User: I have a nanobody designed against a bacterial sulphur oxidation protein containing a SoxZ domain.

The target sequence: MIEKRLLNDNITIRKPVQSMVPGTRQPVYDYEVLATGIKARFDPGGTPSSRNVMGQTPKRTFRLFLNPTELKANYEIIRESDGEVFIATDVKNFWGHHLEATVEEKK

The starting binder: EVQLVESGGGVVQPGGSLRLSCVASRIDFSISPMAWYRQTPGNQRDWLATITSDGSINYADSVKGRFTVSRDNAKNTVYLQMNSLRPEDTALYYCRDLATDYWGQGTLVTVSS

Modelled complex:
């Protein structure tokens, strides 16, 4: 596990959930809180691997380091220190020692 | 359904003080990180401060030393004490529950002579 002193931020993790519009079969997508106060570290990420679309500002990406917890691609991450919202795009588990994720700003 | 209700806004002269309150209902307030934002016309909401459930606090540089966030978990309430107010602090002030990502409707603060 990563020593907590190296994890200088707190995050909230929210899991995607789906429900139905009342009286229809149309889905509604939202997020449900999974955990708060998770210690984590944001480091500058590389350039996003997908599309630099002409005329659009690339989304900022970060590398996220944290100890084992439930986190998968498409989960929402909120950096508690400034309220910035991210989506996890890749999550790697290092033999149960820790997690590394790529997270992109949600605009 | 989650509700966040801000109050305490008003008109105040430069150098004055106001205390904003945000009362939350239908959330688990004891685990929720709570934040304050403000918005001026034509701009995005600016983050001001976060207070975590364990009492850790972060401030934006623009308000550090002038604003103080606190919480009272028994009352499901988060507060923003604003001191040394300036005309540029004029804005609509919102609270946000980071766990549910719900926002209040806002309370207006006007700093004018």
């Amino acid at each position: 596990m990563i020593e907590k002193r190296l994890l200088n931020d707190n995050i909230t993790i929210r899991k995607p959930v789906q429900s139905m519009v009342p009286g229809t079969r149309q889905p509604v997508y939202d997020y449900e809180v999974l955990a708060t106060g998770i210690k984590a570290r944001f480091d500058p990420g590389g350039t996003p691997s997908s599309r630099n679309v002409m005329g659009q500002t690339p989304k900022r990406t970060f590398r996220l380091f944290l100890n084992p917890t439930e986190l998968k691609a498409n989960y929402e991450i909120i950096r508690e220190s400034d309220g910035e919202v991210f989506i996890a795009t890749d999550v790697k588990n290092f033999w149960g020692h820790h997690l590394e994720a790529t997270v992109e700003e949600k605009k | 359904e989650v509700q966040l209700v801000e109050s305490g806004g008003g008109v105040v002269q430069p150098g004055g003080s106001l205390r904003l309150s945000c009362v939350a209902s239908r959330i688990d307030f004891s685990i929720s990180p709570m934040a304050w934002y403000r918005q001026t016309p034509g701009n995005q909401r600016d983050w001001l401060a976060t207070i975590t459930s364990d009492g850790s606090i972060n401030y934006a540089d623009s308000v550090k030393g002038r604003f103080t966030v606190s919480r009272d978990n028994a009352k499901n309430t988060v507060y923003l004490q604003m001191n040394s107010l300036r005309p540029e602090d004029t804005a609509l002030y919102y609270c946000r529950d980071l766990a549910t990502d719900y926002w209040g409707q806002g309370t207006l603060v006007t700093v004018s002579s």

How does the binder sit?

Reply: The structures and outcomes here are all computed predictions, with no binding measurements behind them. Numbering runs sequentially along each chain rather than by an antibody scheme.

The binder lies across several target strands and the loop from E80 to D82. In CDR1, the backbone of I31 hydrogen-bonds to target T36, while P33 rests against target T36 and E80. Framework W47 covers target S81 and D82. In CDR2, T50 touches target E80 and hydrogen-bonds to its backbone, and N58 meets target S81. CDR3 contributes R96 and the stretch from L98 to D101, reaching target R14, V33, I78, E80 and G83.

This design is our first reference. Each candidate is made from the reference, compared with it, and replaces it only if better.

User: Tell me what N58I/A99T/D101I does to affinity for the target.

Reply: It lowers predicted affinity sharply. In the reference, binder N58 touches target S81, binder A99 lies against target V33 and hydrogen-bonds through its backbone to target R14, and binder D101 forms a salt bridge with that arginine. The candidate has no reliable placement, and the three effects cannot be separated.

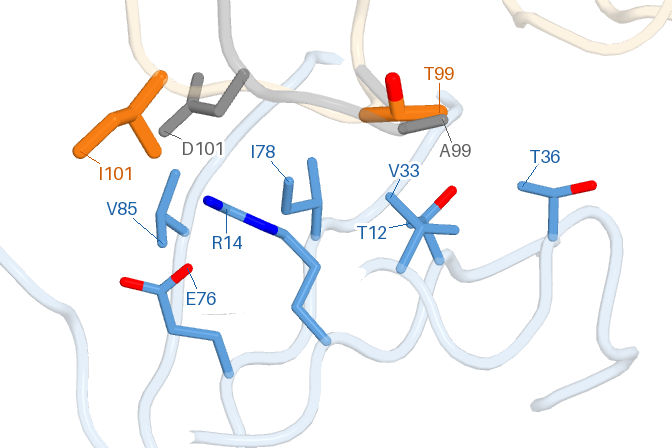
A99T and D101I near target R14, V33 and E76, with old side chains in gray, new ones in orange and target residues in blue. Each close-up shows one of several predicted models, with close polar atoms joined by dashes; the text counts only contacts that most of the models share.

User: After R96Y, does the binder attach better than before?

Reply: No, it is predicted to attach far less well. Binder R96 hydrogen-bonds to the backbone of target G83, and with tyrosine no dependable pose emerges. A rigid ring may fit poorly where the flexible arginine lies.

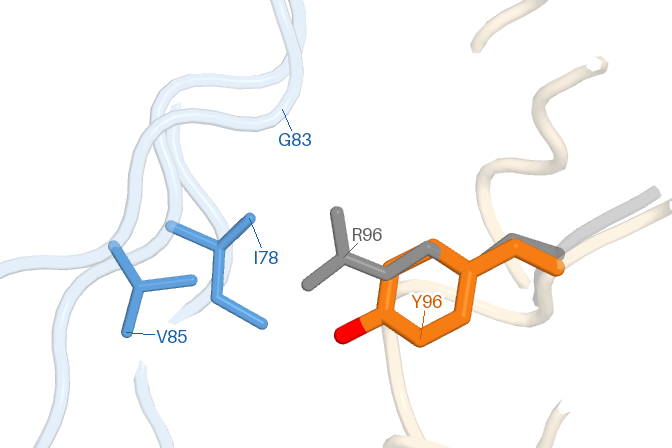
R96Y beside target I78, G83 and V85.

User: Is P33V/R96K/D101T worth pursuing for binding?

Reply: No, its modelled binding is much worse. It alters the proline against target T36 and E80, the arginine bonded to target G83, and the aspartate paired with target R14. Lysine preserves the positive charge at binder position 96, yet the complex becomes uncertain, and no single substitution can be blamed.

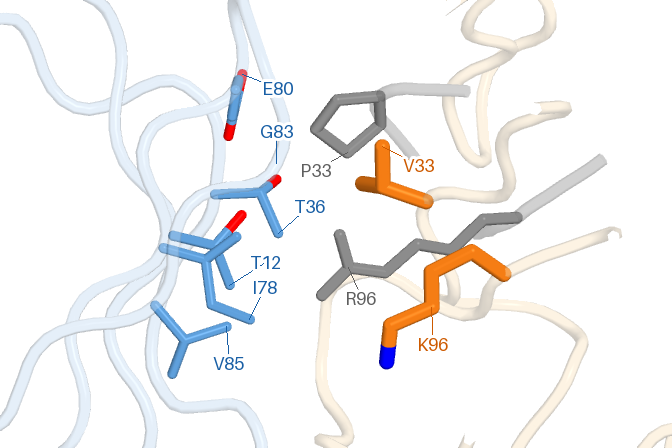
P33V and R96K with target T36, E80 and G83.

User: Classify the effect of A99L on binding as increased, decreased or unchanged.

Reply: Greatly decreased, in the prediction. Leucine could in principle keep binder A99's backbone hydrogen bond to target R14, but the candidate finds no convincing pose. The space beside target V33 probably suits a methyl group and little more.

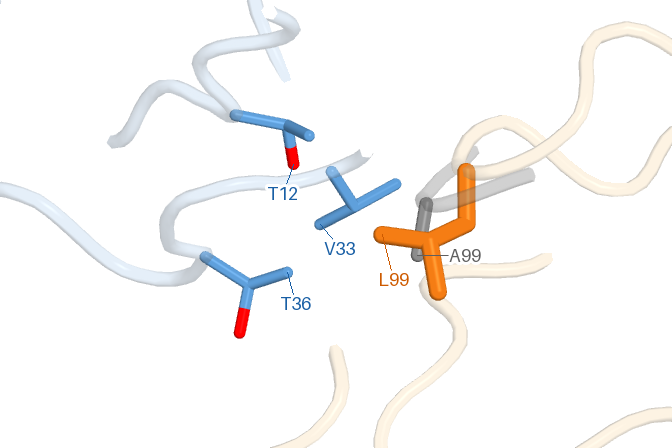
A99L among target T12, V33 and T36.

User: What does D101Q do to affinity?

Reply: It raises predicted affinity greatly, and this candidate becomes the reference. Binder D101 pairs with target R14 but also sits near the negative charge of target E76. Neutral glutamine instead lies against target R14 and I78. Relief from repulsion, along with this packing, plausibly outweighs the lost salt bridge. The gain comes even though binder R96 loses its hydrogen bond to target G83 and binder L98 loses contact with target I78.

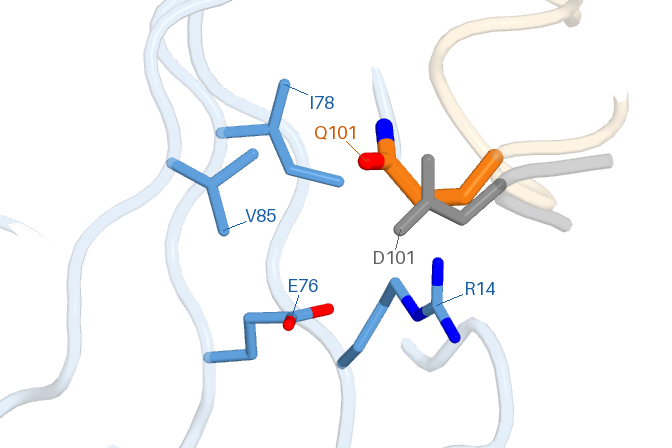
D101Q with target R14, E76, I78 and V85.

User: Does the binder attach better after A99Y?

Reply: No, it is expected to attach much less well. Binder A99 still sits against target V33 and bonds to target R14, whereas the tyrosine candidate cannot be placed with confidence. As with leucine, crowding is the likely cause.

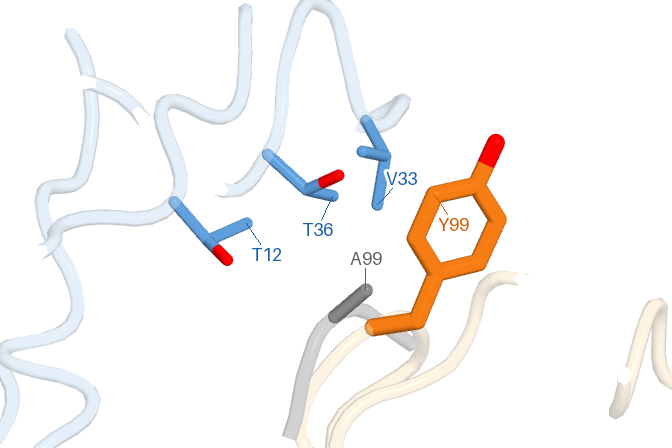
A99Y near target T12, V33 and T36.

User: Is N58G worth pursuing?

Reply: No, it is predicted to bind worse. Binder N58 rests on target S81, which glycine only grazes. Removing the side chain probably costs packing and may also loosen the binder's backbone.

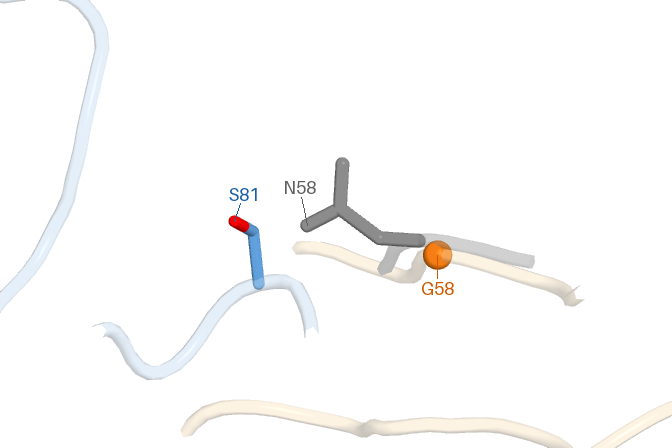
N58G beside target S81.

User: How would you classify the effect of N58R on binding?

Reply: Decreased, as modelled. The arginine keeps contact with target S81 and adds a hydrogen bond to the backbone of target N8. These contacts do not explain the decline, but they show that an extra hydrogen bond need not improve a design.

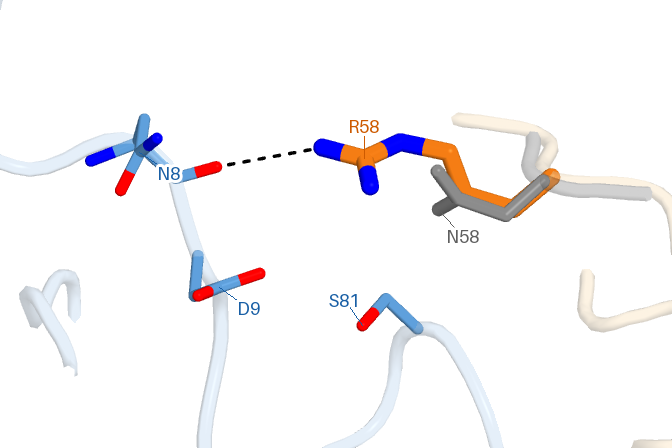
N58R with target N8, D9 and S81.

User: Tell me what P33N does to affinity.

Reply: It lowers computed affinity steeply. Binder P33 fits against target T36 and E80, and asparagine leaves the pose unresolved. Proline may supply both a compact packing surface and a backbone restraint that shapes CDR1.

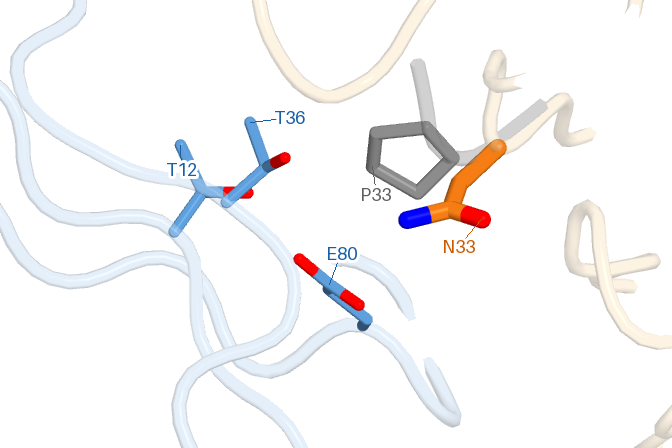
P33N near target T12, T36 and E80.

User: With L98T/A99Q/Q101Y, does the binder attach better?

Reply: No, predicted attachment is far weaker. In the reference, binder L98 contacts target E80 and G83, binder A99 meets target V33 and R14, and binder Q101 lies on target R14 and I78. No trustworthy arrangement replaces these contacts. Enlarging A99 again may be enough to cause this, but the other substitutions could contribute.

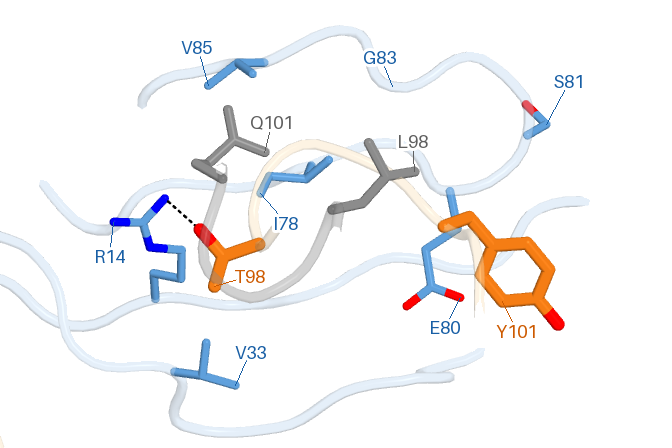
L98T and Q101Y with target R14, I78, E80 and G83.

User: Is P33R/D54N/L98I worth pursuing for binding?

Reply: No, it is expected to bind much worse. In the reference, binder D54 forms a salt bridge with target K39, while binder P33 and L98 both lean on target E80. The candidate removes the aspartate's charge and reshapes both packing residues. Its placement is too uncertain to show which change matters.

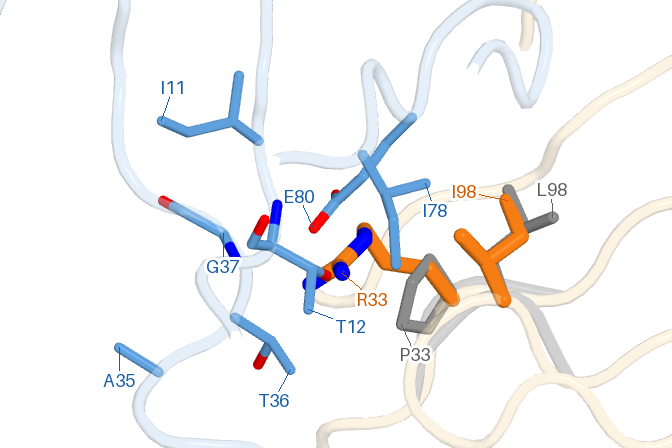
P33R and L98I near target T36, I78 and E80, with the candidate laid onto the reference's pose.

User: Classify the effect of T52N/D54N/S56D on binding.

Reply: Increased, by prediction, so this becomes the reference, with D101Q retained. Binder T52 only brushes target N10 and E80, whereas N52 hydrogen-bonds to that glutamate. Binder N54 gives up the salt bridge to target K39 but hydrogen-bonds to target N10 and the backbone of target G37. Binder S56 hardly reaches target N10, while D56 hydrogen-bonds to it and takes over the salt bridge. Elsewhere, binder Q101 loses its packing against target R14.

In effect, the negative charge moves along CDR2 and a wider polar network forms. That network probably explains the gain, though the credit belongs to the three substitutions together.

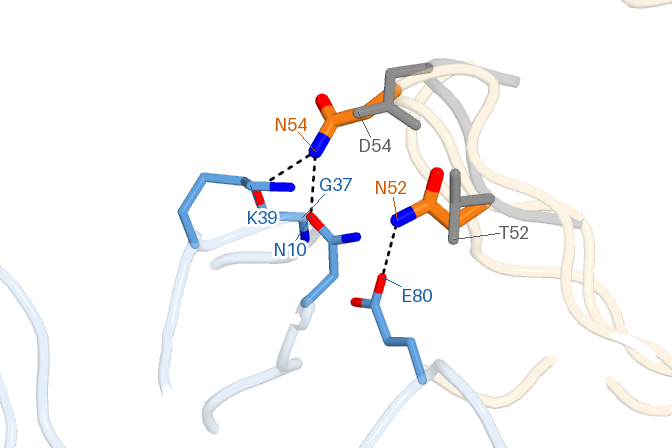
D54N and T52N with target N10, G37, K39 and E80.

User: What does P33R alone do to affinity?

Reply: It lowers predicted affinity severely. With a long, charged side chain replacing the proline against target T36 and E80, the binder has no credible pose. The nearby glutamate might seem a good partner for arginine, but proline's shape and rigidity appear to matter more.

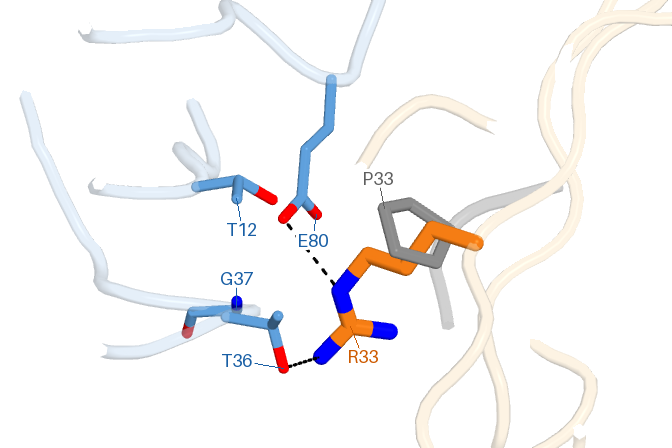
P33R among target T12, T36, G37 and E80.

User: After N52T/S53V/R96L, does the binder attach better than before?

Reply: No, it is modelled to attach less well. Binder position 52 trades its hydrogen bond to target E80 for packing against target N10. Binder S53 skims target T36 and G37, and valine skims only T36. Binder R96 has just a marginal contact with target G83, and leucine makes no lasting contact. Binder L98 also shifts from target G83 to I78. The lost hydrogen bond is a plausible cause, but it is not isolated.

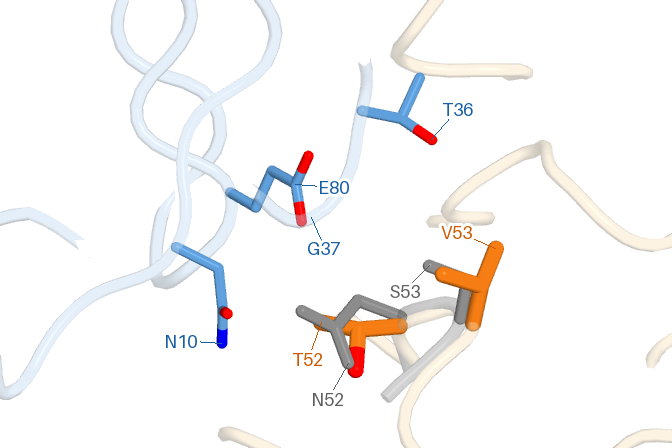
N52T and S53V near target N10, T36, G37 and E80.

User: Is I31V worth pursuing?

Reply: Not for binding, which is predicted to be about the same, so the reference keeps I31. Either residue hydrogen-bonds to target T36 through its backbone, which probably explains why trimming the side chain matters little. Binder N52 gains a hydrogen bond to target N10 without clear benefit.

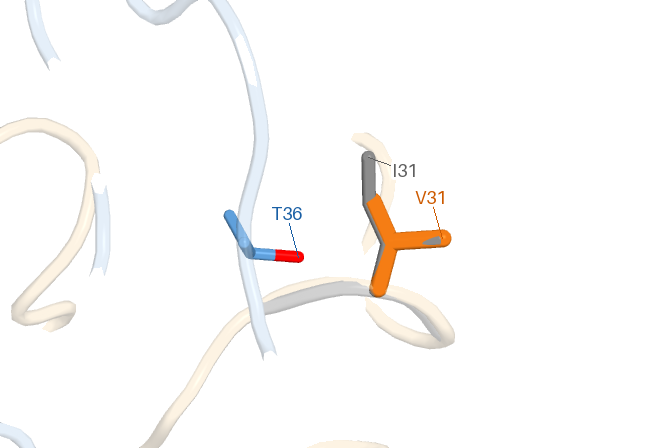
I31V beside target T36.

User: Is binding increased, decreased or unchanged by D56W?

Reply: Essentially unchanged in the prediction, and the reference keeps D56. The aspartate's hydrogen bond to target N10 and salt bridge with target K39 give way to tryptophan packing against target D9, N10 and S81. Binder N54 loses its hydrogen bonds to target N10 and G37, while binder N52 gains one to target N10 and binder N58 one to the backbone of target S81. The gains and losses seem to cancel.

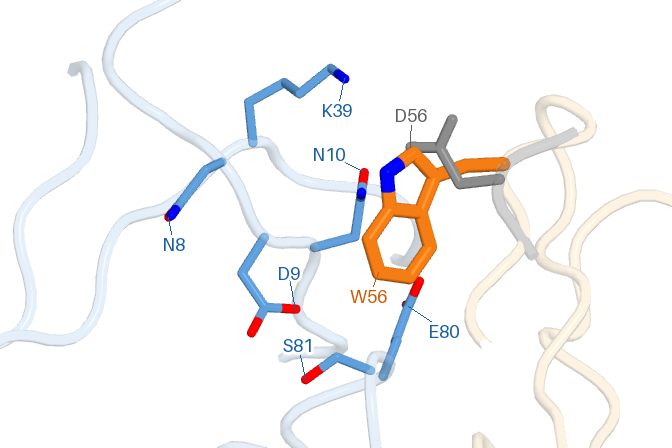
D56W with target D9, N10, K39 and S81.

User: Which design is best overall?

Reply: The one carrying T52N/D54N/S56D/D101Q. It is predicted to bind far better than the start, with a confidently modelled interface.

Its sequence: EVQLVESGGGVVQPGGSLRLSCVASRIDFSISPMAWYRQTPGNQRDWLATINSNGDINYADSVKGRFTVSRDNAKNTVYLQMNSLRPEDTALYYCRDLATQYWGQGTLVTVSS

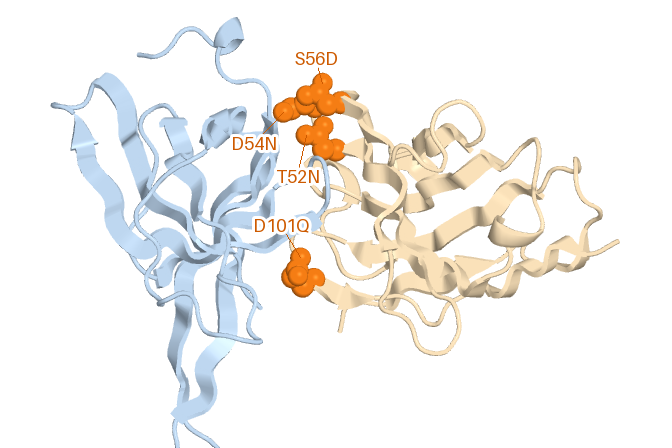
The whole final complex, with the target in pale blue, the binder in pale orange and the side chains of T52N/D54N/S56D/D101Q as orange spheres.

User: What does this target want from a binder?

Reply: The predictions favor compact residues at two binder positions: proline at 33, against target T36 and E80, and alanine at 99, against target V33. Binder W47, T50, N58 and L98 hold the target stretch from E80 to G83, while the backbones of binder I31 and A99 bond to target T36 and R14. Valine serves about equally at 31.

They also favor neutral glutamine at binder 101, beside target I78, and a polar CDR2 in which N52, N54 and D56 together engage target E80, N10, G37 and K39. Tryptophan packing is a comparable alternative at 56.

They disfavor replacing binder P33, enlarging A99, putting tyrosine at 96, using glycine or arginine at 58, and leaving aspartate at 101 near target E76.